Side-chain edits in a minibinder against an ACT domain-containing protein

The target is an ACT domain-containing protein from the PVC group, possibly a single domain of it.

Target sequence: MITAKHCKEVSVRVFNDIGILAQLTRIVADKGVNIRAAAAWVEDGNKGVVRLVTDDNLRAVDALRAHNYAPEEVNSVEVSMEHSPGMLSRVCEKIGNGGVNIQYLYASAPVSDETCLAVLSTDDNDRALVLLNQ

Starting minibinder sequence: SNKMAVVNIDFVEKDGKLHIESFTFVIKGNPKDIGLVAEKAMELEEEIEGKTLEEVLELLKEFAKDAYEDYKFDVTFQINITKS

This is the structural model for those sequences.
Amino acid sequence: MITAKHCKEVSVRVFNDIGILAQLTRIVADKGVNIRAAAAWVEDGNKGVVRLVTDDNLRAVDALRAHNYAPEEVNSVEVSMEHSPGMLSRVCEKIGNGGVNIQYLYASAPVSDETCLAVLSTDDNDRALVLLNQ
Amino acid sequence: SNKMAVVNIDFVEKDGKLHIESFTFVIKGNPKDIGLVAEKAMELEEEIEGKTLEEVLELLKEFAKDAYEDYKFDVTFQINITKS
């Protein structure tokens, strides 16, 4: 079963330092904020992006600003699905077959045995939600 | 071109074997190829559990080679190992 909803990620542009993802997640977690998903990648030269999905973005943003980062919120799609073979491919197929482009996807292999969480950015997130919740 | 995957793996080592504590990936590309590479990443997670470091490194190299050859994705691994 696939369930999709609007998601707001906390996004931070950073210098690509070793351990930057761990650094930012620690800052946020020290404020008692749960991090439900996280990703980091390099975009240009020695610059990178960290994305976090949290249970309290306002507190996460405040914590990051207190450490001199410049976080912002960005819109994305959060998808919950059964943790079973082929489910991620089916999610991407549903979106692509509906004419929507995926810009990125991140996921973690779940610690719990039943569900998988993925975060997607698309060129039409509202359309993606319709396609996935059919 | 701009097709990339980043795979973050935290391992705990016990008795010369690596056990996954977390396995997270980010994939950027077109929708069809993202889905296929994402499924391969989930298979990789299952394959590397409980292997030696040497076995894991070989499986990671093969994954990166196949992702590039089949889908033109540049793959980066970020690995942390903690002793039990």

All structures and binding outcomes described here are computed predictions, with no experimental measurement behind them.

Round 1 applies E45A to the starting design and gives a large predicted gain. E45, in binder helix 1, rests against target A109, which the alanine only grazes. Elsewhere, binder K28 gains target W41, while binder M4, F25 and V26 lose target W41, L105 and A39, respectively. The contacts offer no clear explanation, though holding a charged group beside a nonpolar residue may be costly. The E45A variant becomes the parent sequence.

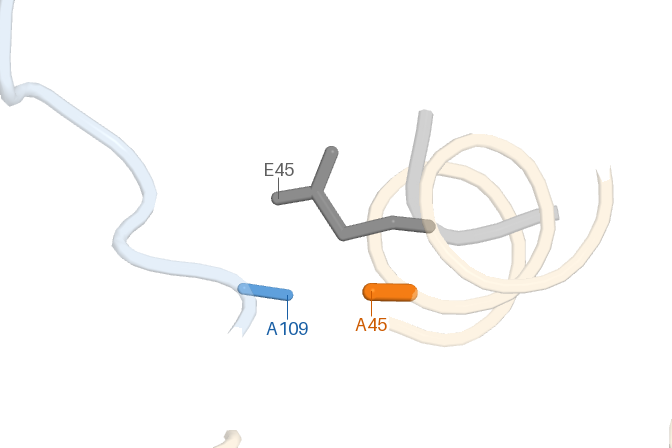
E45A beside target A109, with the old side chain in gray, the new one in orange and the target in blue. In every panel, a dashed line is a polar contact in that particular model; the text goes by what most predictions agree on, which may be fewer bonds.

In round 2, G35A makes predicted affinity much lower. G35 in binder helix 1 lightly touches L88, S89 and C92 of a target helix, and with alanine the binder cannot be placed reliably. The helices may approach too closely to admit even a methyl group. G35 stays.

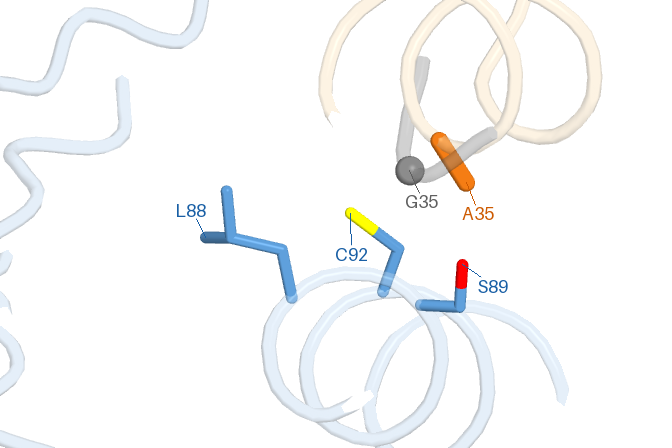
G35A with target L88, S89 and C92.

Round 3 tests A38L, and the predicted effect is strongly negative. A38, about a helical turn from binder G35, sits against target L88, whereas the leucine variant has no dependable bound model. Leucine suits a hydrophobic neighbor chemically, so its size is the likelier problem. The edit is dropped.

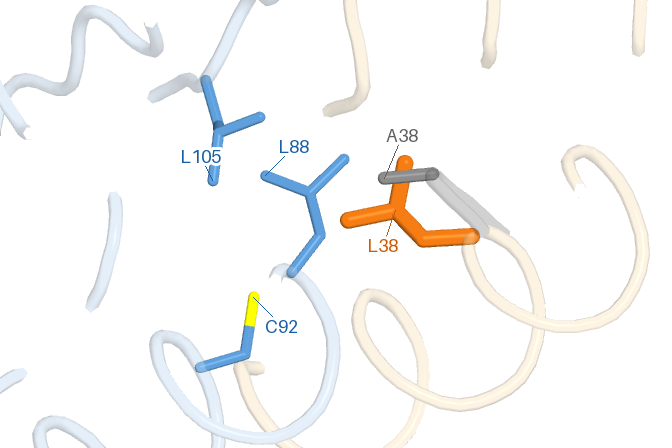
A38L near target L88, C92 and L105.

G35Y, in round 4, brings a large predicted loss. The glycine's light contacts with target L88, S89 and C92 give way to an uncertain binding arrangement. A site too tight for alanine would presumably exclude an aromatic ring as well, and the parent sequence is unchanged.

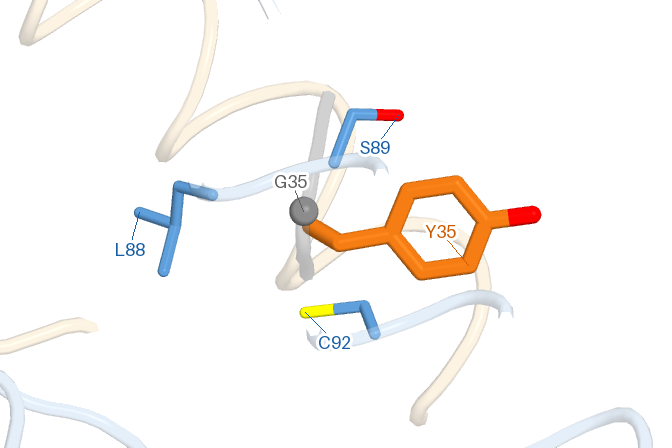
G35Y facing target L88, S89 and C92.

With V26S in round 5, predicted affinity is much lower. V26 in binder strand 2 lies against target W41 and Y106, and serine keeps only Y106. Binder P31 also loses target G96, although binder F25 gains target L88 and binder M42 gains target C116. A small polar side chain probably covers the aromatic pair less well than valine, which is retained.

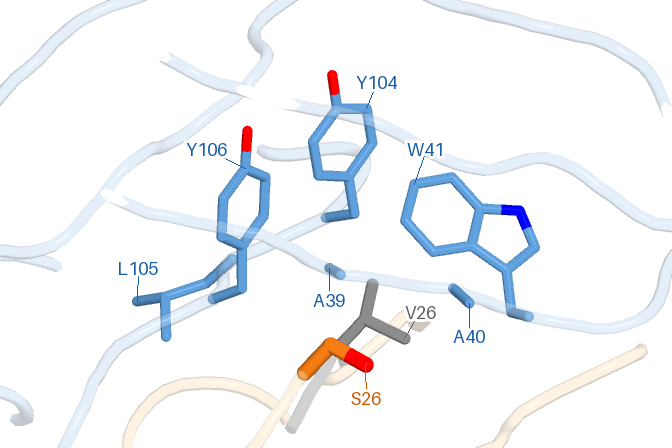
V26S among target residues including A39, W41 and Y106.

Round 6 introduces E39F, with a large predicted loss. E39 in binder helix 1 hydrogen-bonds to the backbone of target G86, M87, L88 and S89, at the start of a helix where exposed amide groups suit a carboxylate. Phenylalanine leans on target P85 and G86 but cannot form these bonds. That packing, with a new contact from binder F25 to target L88, appears to be poor compensation, and E39 stays.

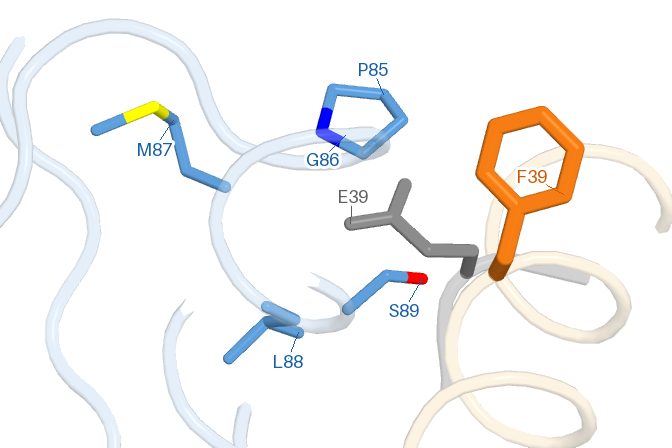
E39F with the target segment from P85 to S89.

In round 7, L36M leaves predicted affinity about the same. Leucine and methionine both merely brush target S89 from binder helix 1, which suggests a position at the margin of the interface. The parent sequence keeps leucine.

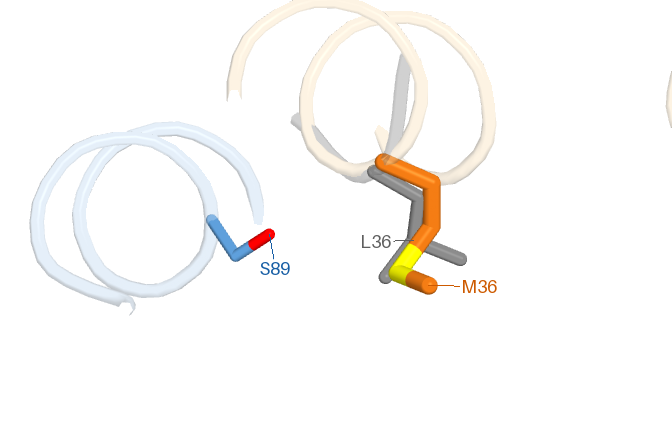
L36M next to target S89.

The predicted effect of F23L, in round 8, is strongly negative. F23 in binder strand 2 both packs against target A109 and shares a backbone hydrogen bond with it, while the leucine variant yields no trustworthy complex. Leucine could make the same backbone bond, so the ring may be needed for packing or for holding the strand in place. The edit is not kept.

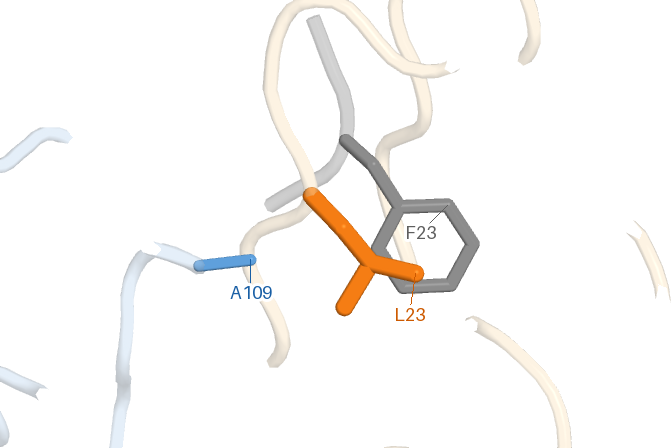
F23L beside target A109.

Round 9 makes the edit M42Q, and predicted affinity is lower. M42 in binder helix 1 spans target L88 and A109, but glutamine retains only L88. A backbone hydrogen bond appears from binder G35 to target S89, yet the polar amide seems a poorer match for this nonpolar patch. Methionine remains.

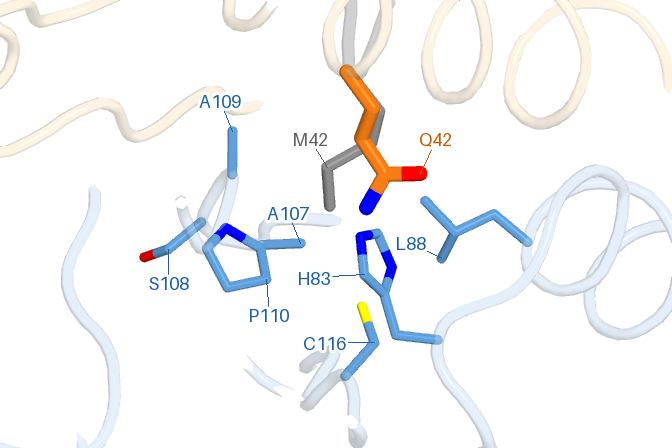
M42Q among target residues including H83, L88, A109 and C116.

I27L gives a predicted gain in round 10. Either residue pairs binder strand 2 with target L105 through a backbone hydrogen bond, and the contact that changes is next door, where binder V26 regains target A39. Moving the side-chain branch away from the backbone may let the strand settle more closely. The parent sequence now carries I27L/E45A.

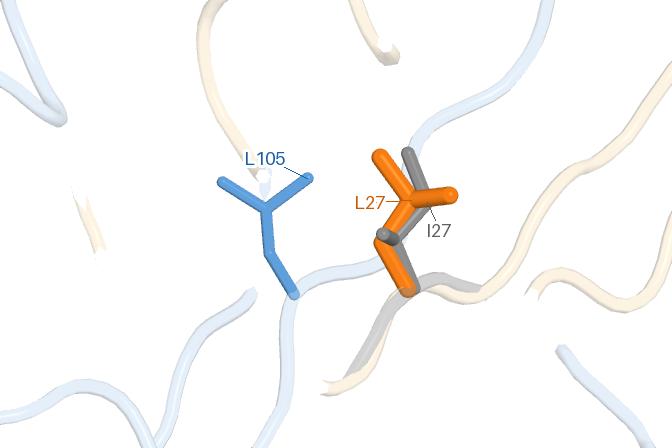
I27L alongside target L105.

Round 11 tests E39T, and predicted affinity falls sharply. The glutamate's hydrogen bonds to the target backbone from G86 to S89 disappear, leaving threonine in faint contact with G86 and S89. Binder N8 also loses target L21. Threonine is polar but short and neutral, so this result and E39F together suggest a need for both reach and a carboxylate. E39 is kept.

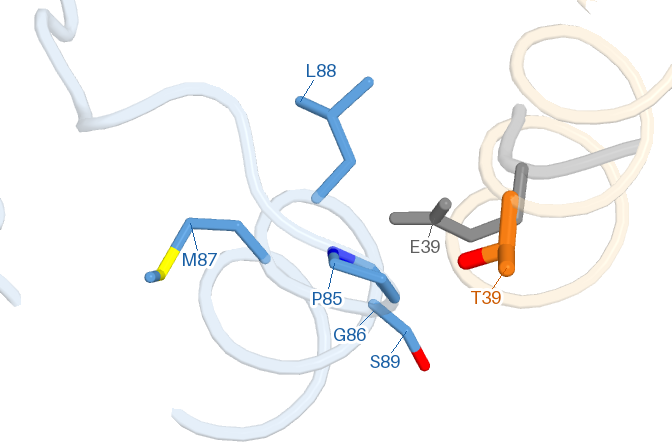
E39T with target P85, G86, M87, L88 and S89.

In round 12, G35L produces a large predicted loss. Where glycine skims target L88, S89 and C92, leucine leaves the binder without a reliable placement. Alanine, tyrosine and leucine all behave this way, consistent with there being no room for a side chain. The parent sequence retains glycine.

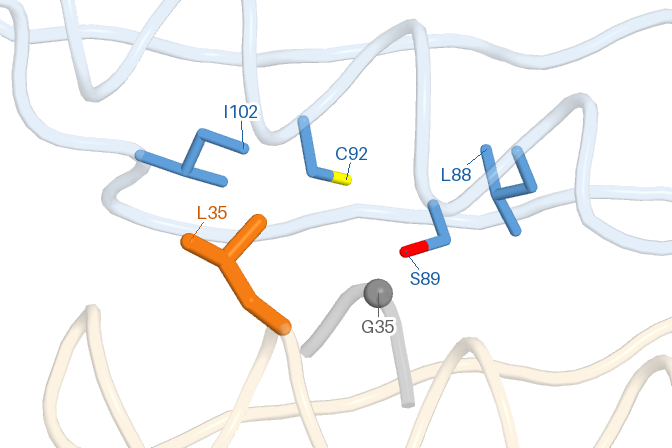
G35L near target L88, S89, C92 and I102.

N8W, in round 13, has an essentially neutral predicted effect. N8 in binder strand 1 contacts target L21, and tryptophan keeps that contact while extending to target A40. The added hydrophobic contact brings no evident benefit, for reasons the contacts do not reveal, and the edit is set aside.

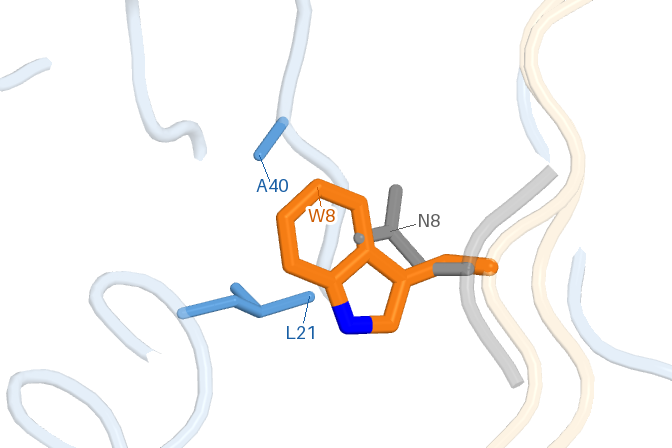
N8W with target L21 and A40.

Round 14 introduces L36V, with little change in predicted affinity. Valine, like leucine, only grazes target S89, and binder N8 loses its contact with target L21. As with L36M, the side chain seems to contribute little to the interface. L36 stays.

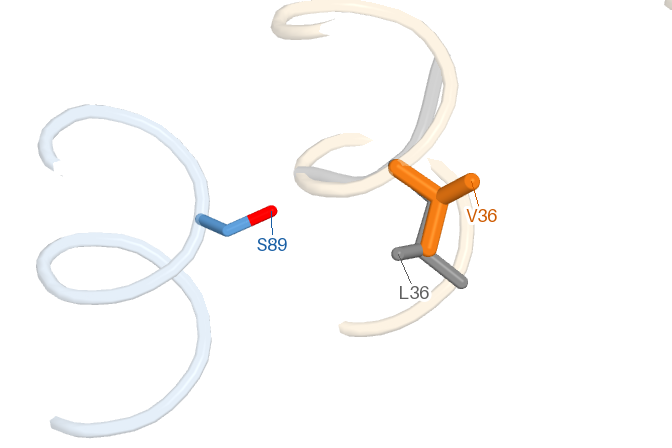
L36V next to target S89.

Predicted affinity is about level after Q78Y in round 15. Q78 in binder strand 3 hydrogen-bonds to target N16, whereas tyrosine makes only glancing contact with target N16 and V42. The lost bond may be worth little, as is common where water competes for polar groups. The parent sequence keeps glutamine.

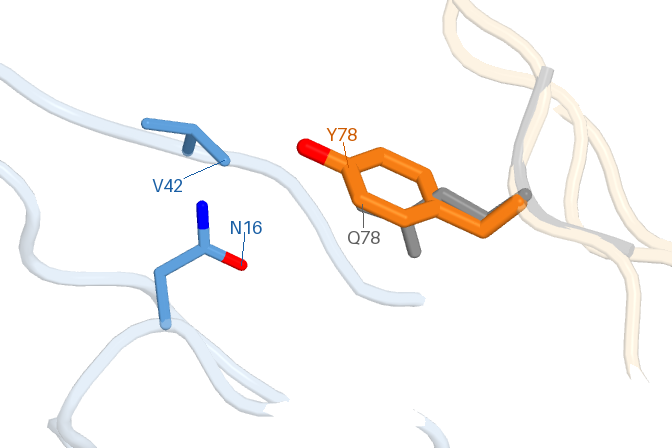
Q78Y near target N16 and V42.

In round 16, A45F results in a predicted loss. Alanine hardly reaches target A109, while phenylalanine presses against target A109 and V111. Binder F25 gains target L88, and binder N8 loses target L21. Since both glutamate and phenylalanine fare worse than alanine, bulk beside this target loop may be unfavorable even without a charge. A45 is retained.

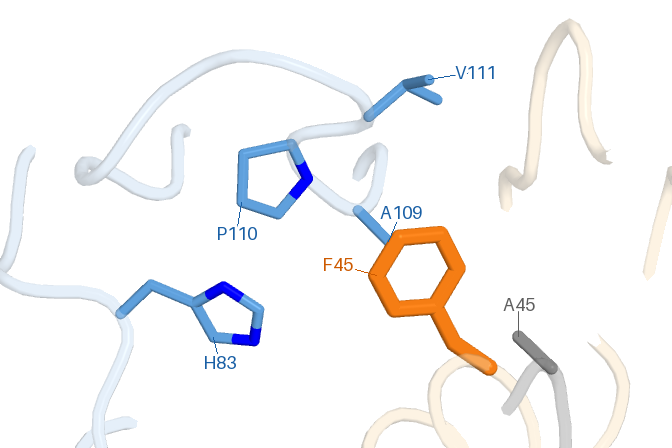
A45F with target H83, A109, P110 and V111.

Round 17 tests T24V, and the predicted effect is positive. T24 in binder strand 2 contacts target A39 and hydrogen-bonds to target S108; valine keeps the contact and gives up the bond. The two side chains have similar shapes, so the site probably suits a methyl group better than a hydroxyl, which is costly to take out of water. T24V joins the parent sequence.

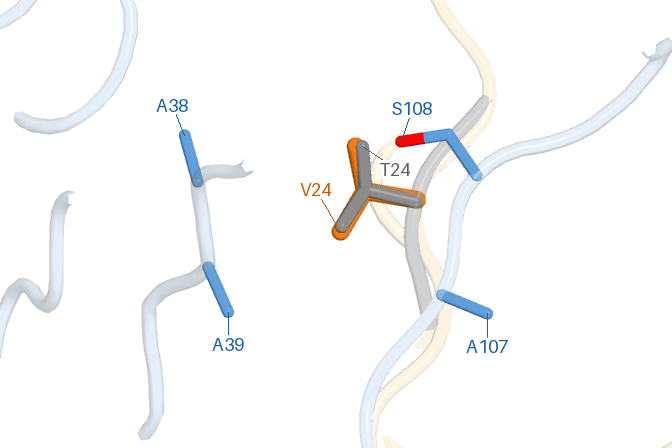
T24V among target A38, A39, A107 and S108.

With A38E in round 18, predicted affinity is much lower. Binder A38 fits against target L88, but no convincing complex emerges with glutamate. Together with A38L, this points to a size limit, perhaps compounded here by placing a charge against a hydrophobic residue. The edit is discarded.

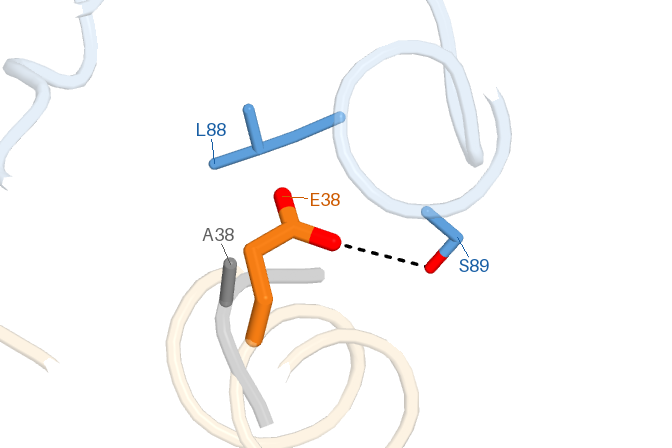
A38E facing target L88 and S89.

The best variant of the series is T24V/I27L/E45A, which has a confidently modelled interface and a large predicted gain over the starting design.

Its sequence: SNKMAVVNIDFVEKDGKLHIESFVFVLKGNPKDIGLVAEKAMELAEEIEGKTLEEVLELLKEFAKDAYEDYKFDVTFQINITKS

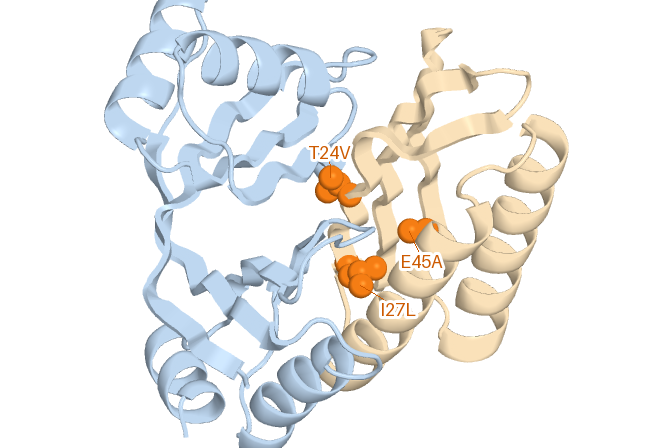
The whole final complex, with the target in pale blue, the binder in pale orange and the T24V/I27L/E45A side chains as orange spheres.

Against this target, the predictions favor an interface carried by one strand and one helix. On the strand, binder F23, F25 and L27 pair through their backbones with target A109, A107 and L105. The preferred side chains are an aromatic ring at binder position 23, valine at 24 against target A39, valine at 26 against target W41 and Y106, and leucine over isoleucine at 27. Binder K28, P31 and I34 add further contacts, though no edit tests them.

On the binder helix, the predictions favor glutamate at 39 to cap the target helix, methionine at 42 to cover target L88 and A109, glycine at 35, and alanine at 38 and 45. Binder positions 8, 36 and 78 tolerate the replacements tried without predicted benefit. The changes to avoid are added bulk at binder positions 35, 38 and 45, polar side chains at 24, 26 and 42, and removal of the ring at 23 or the carboxylate at 39.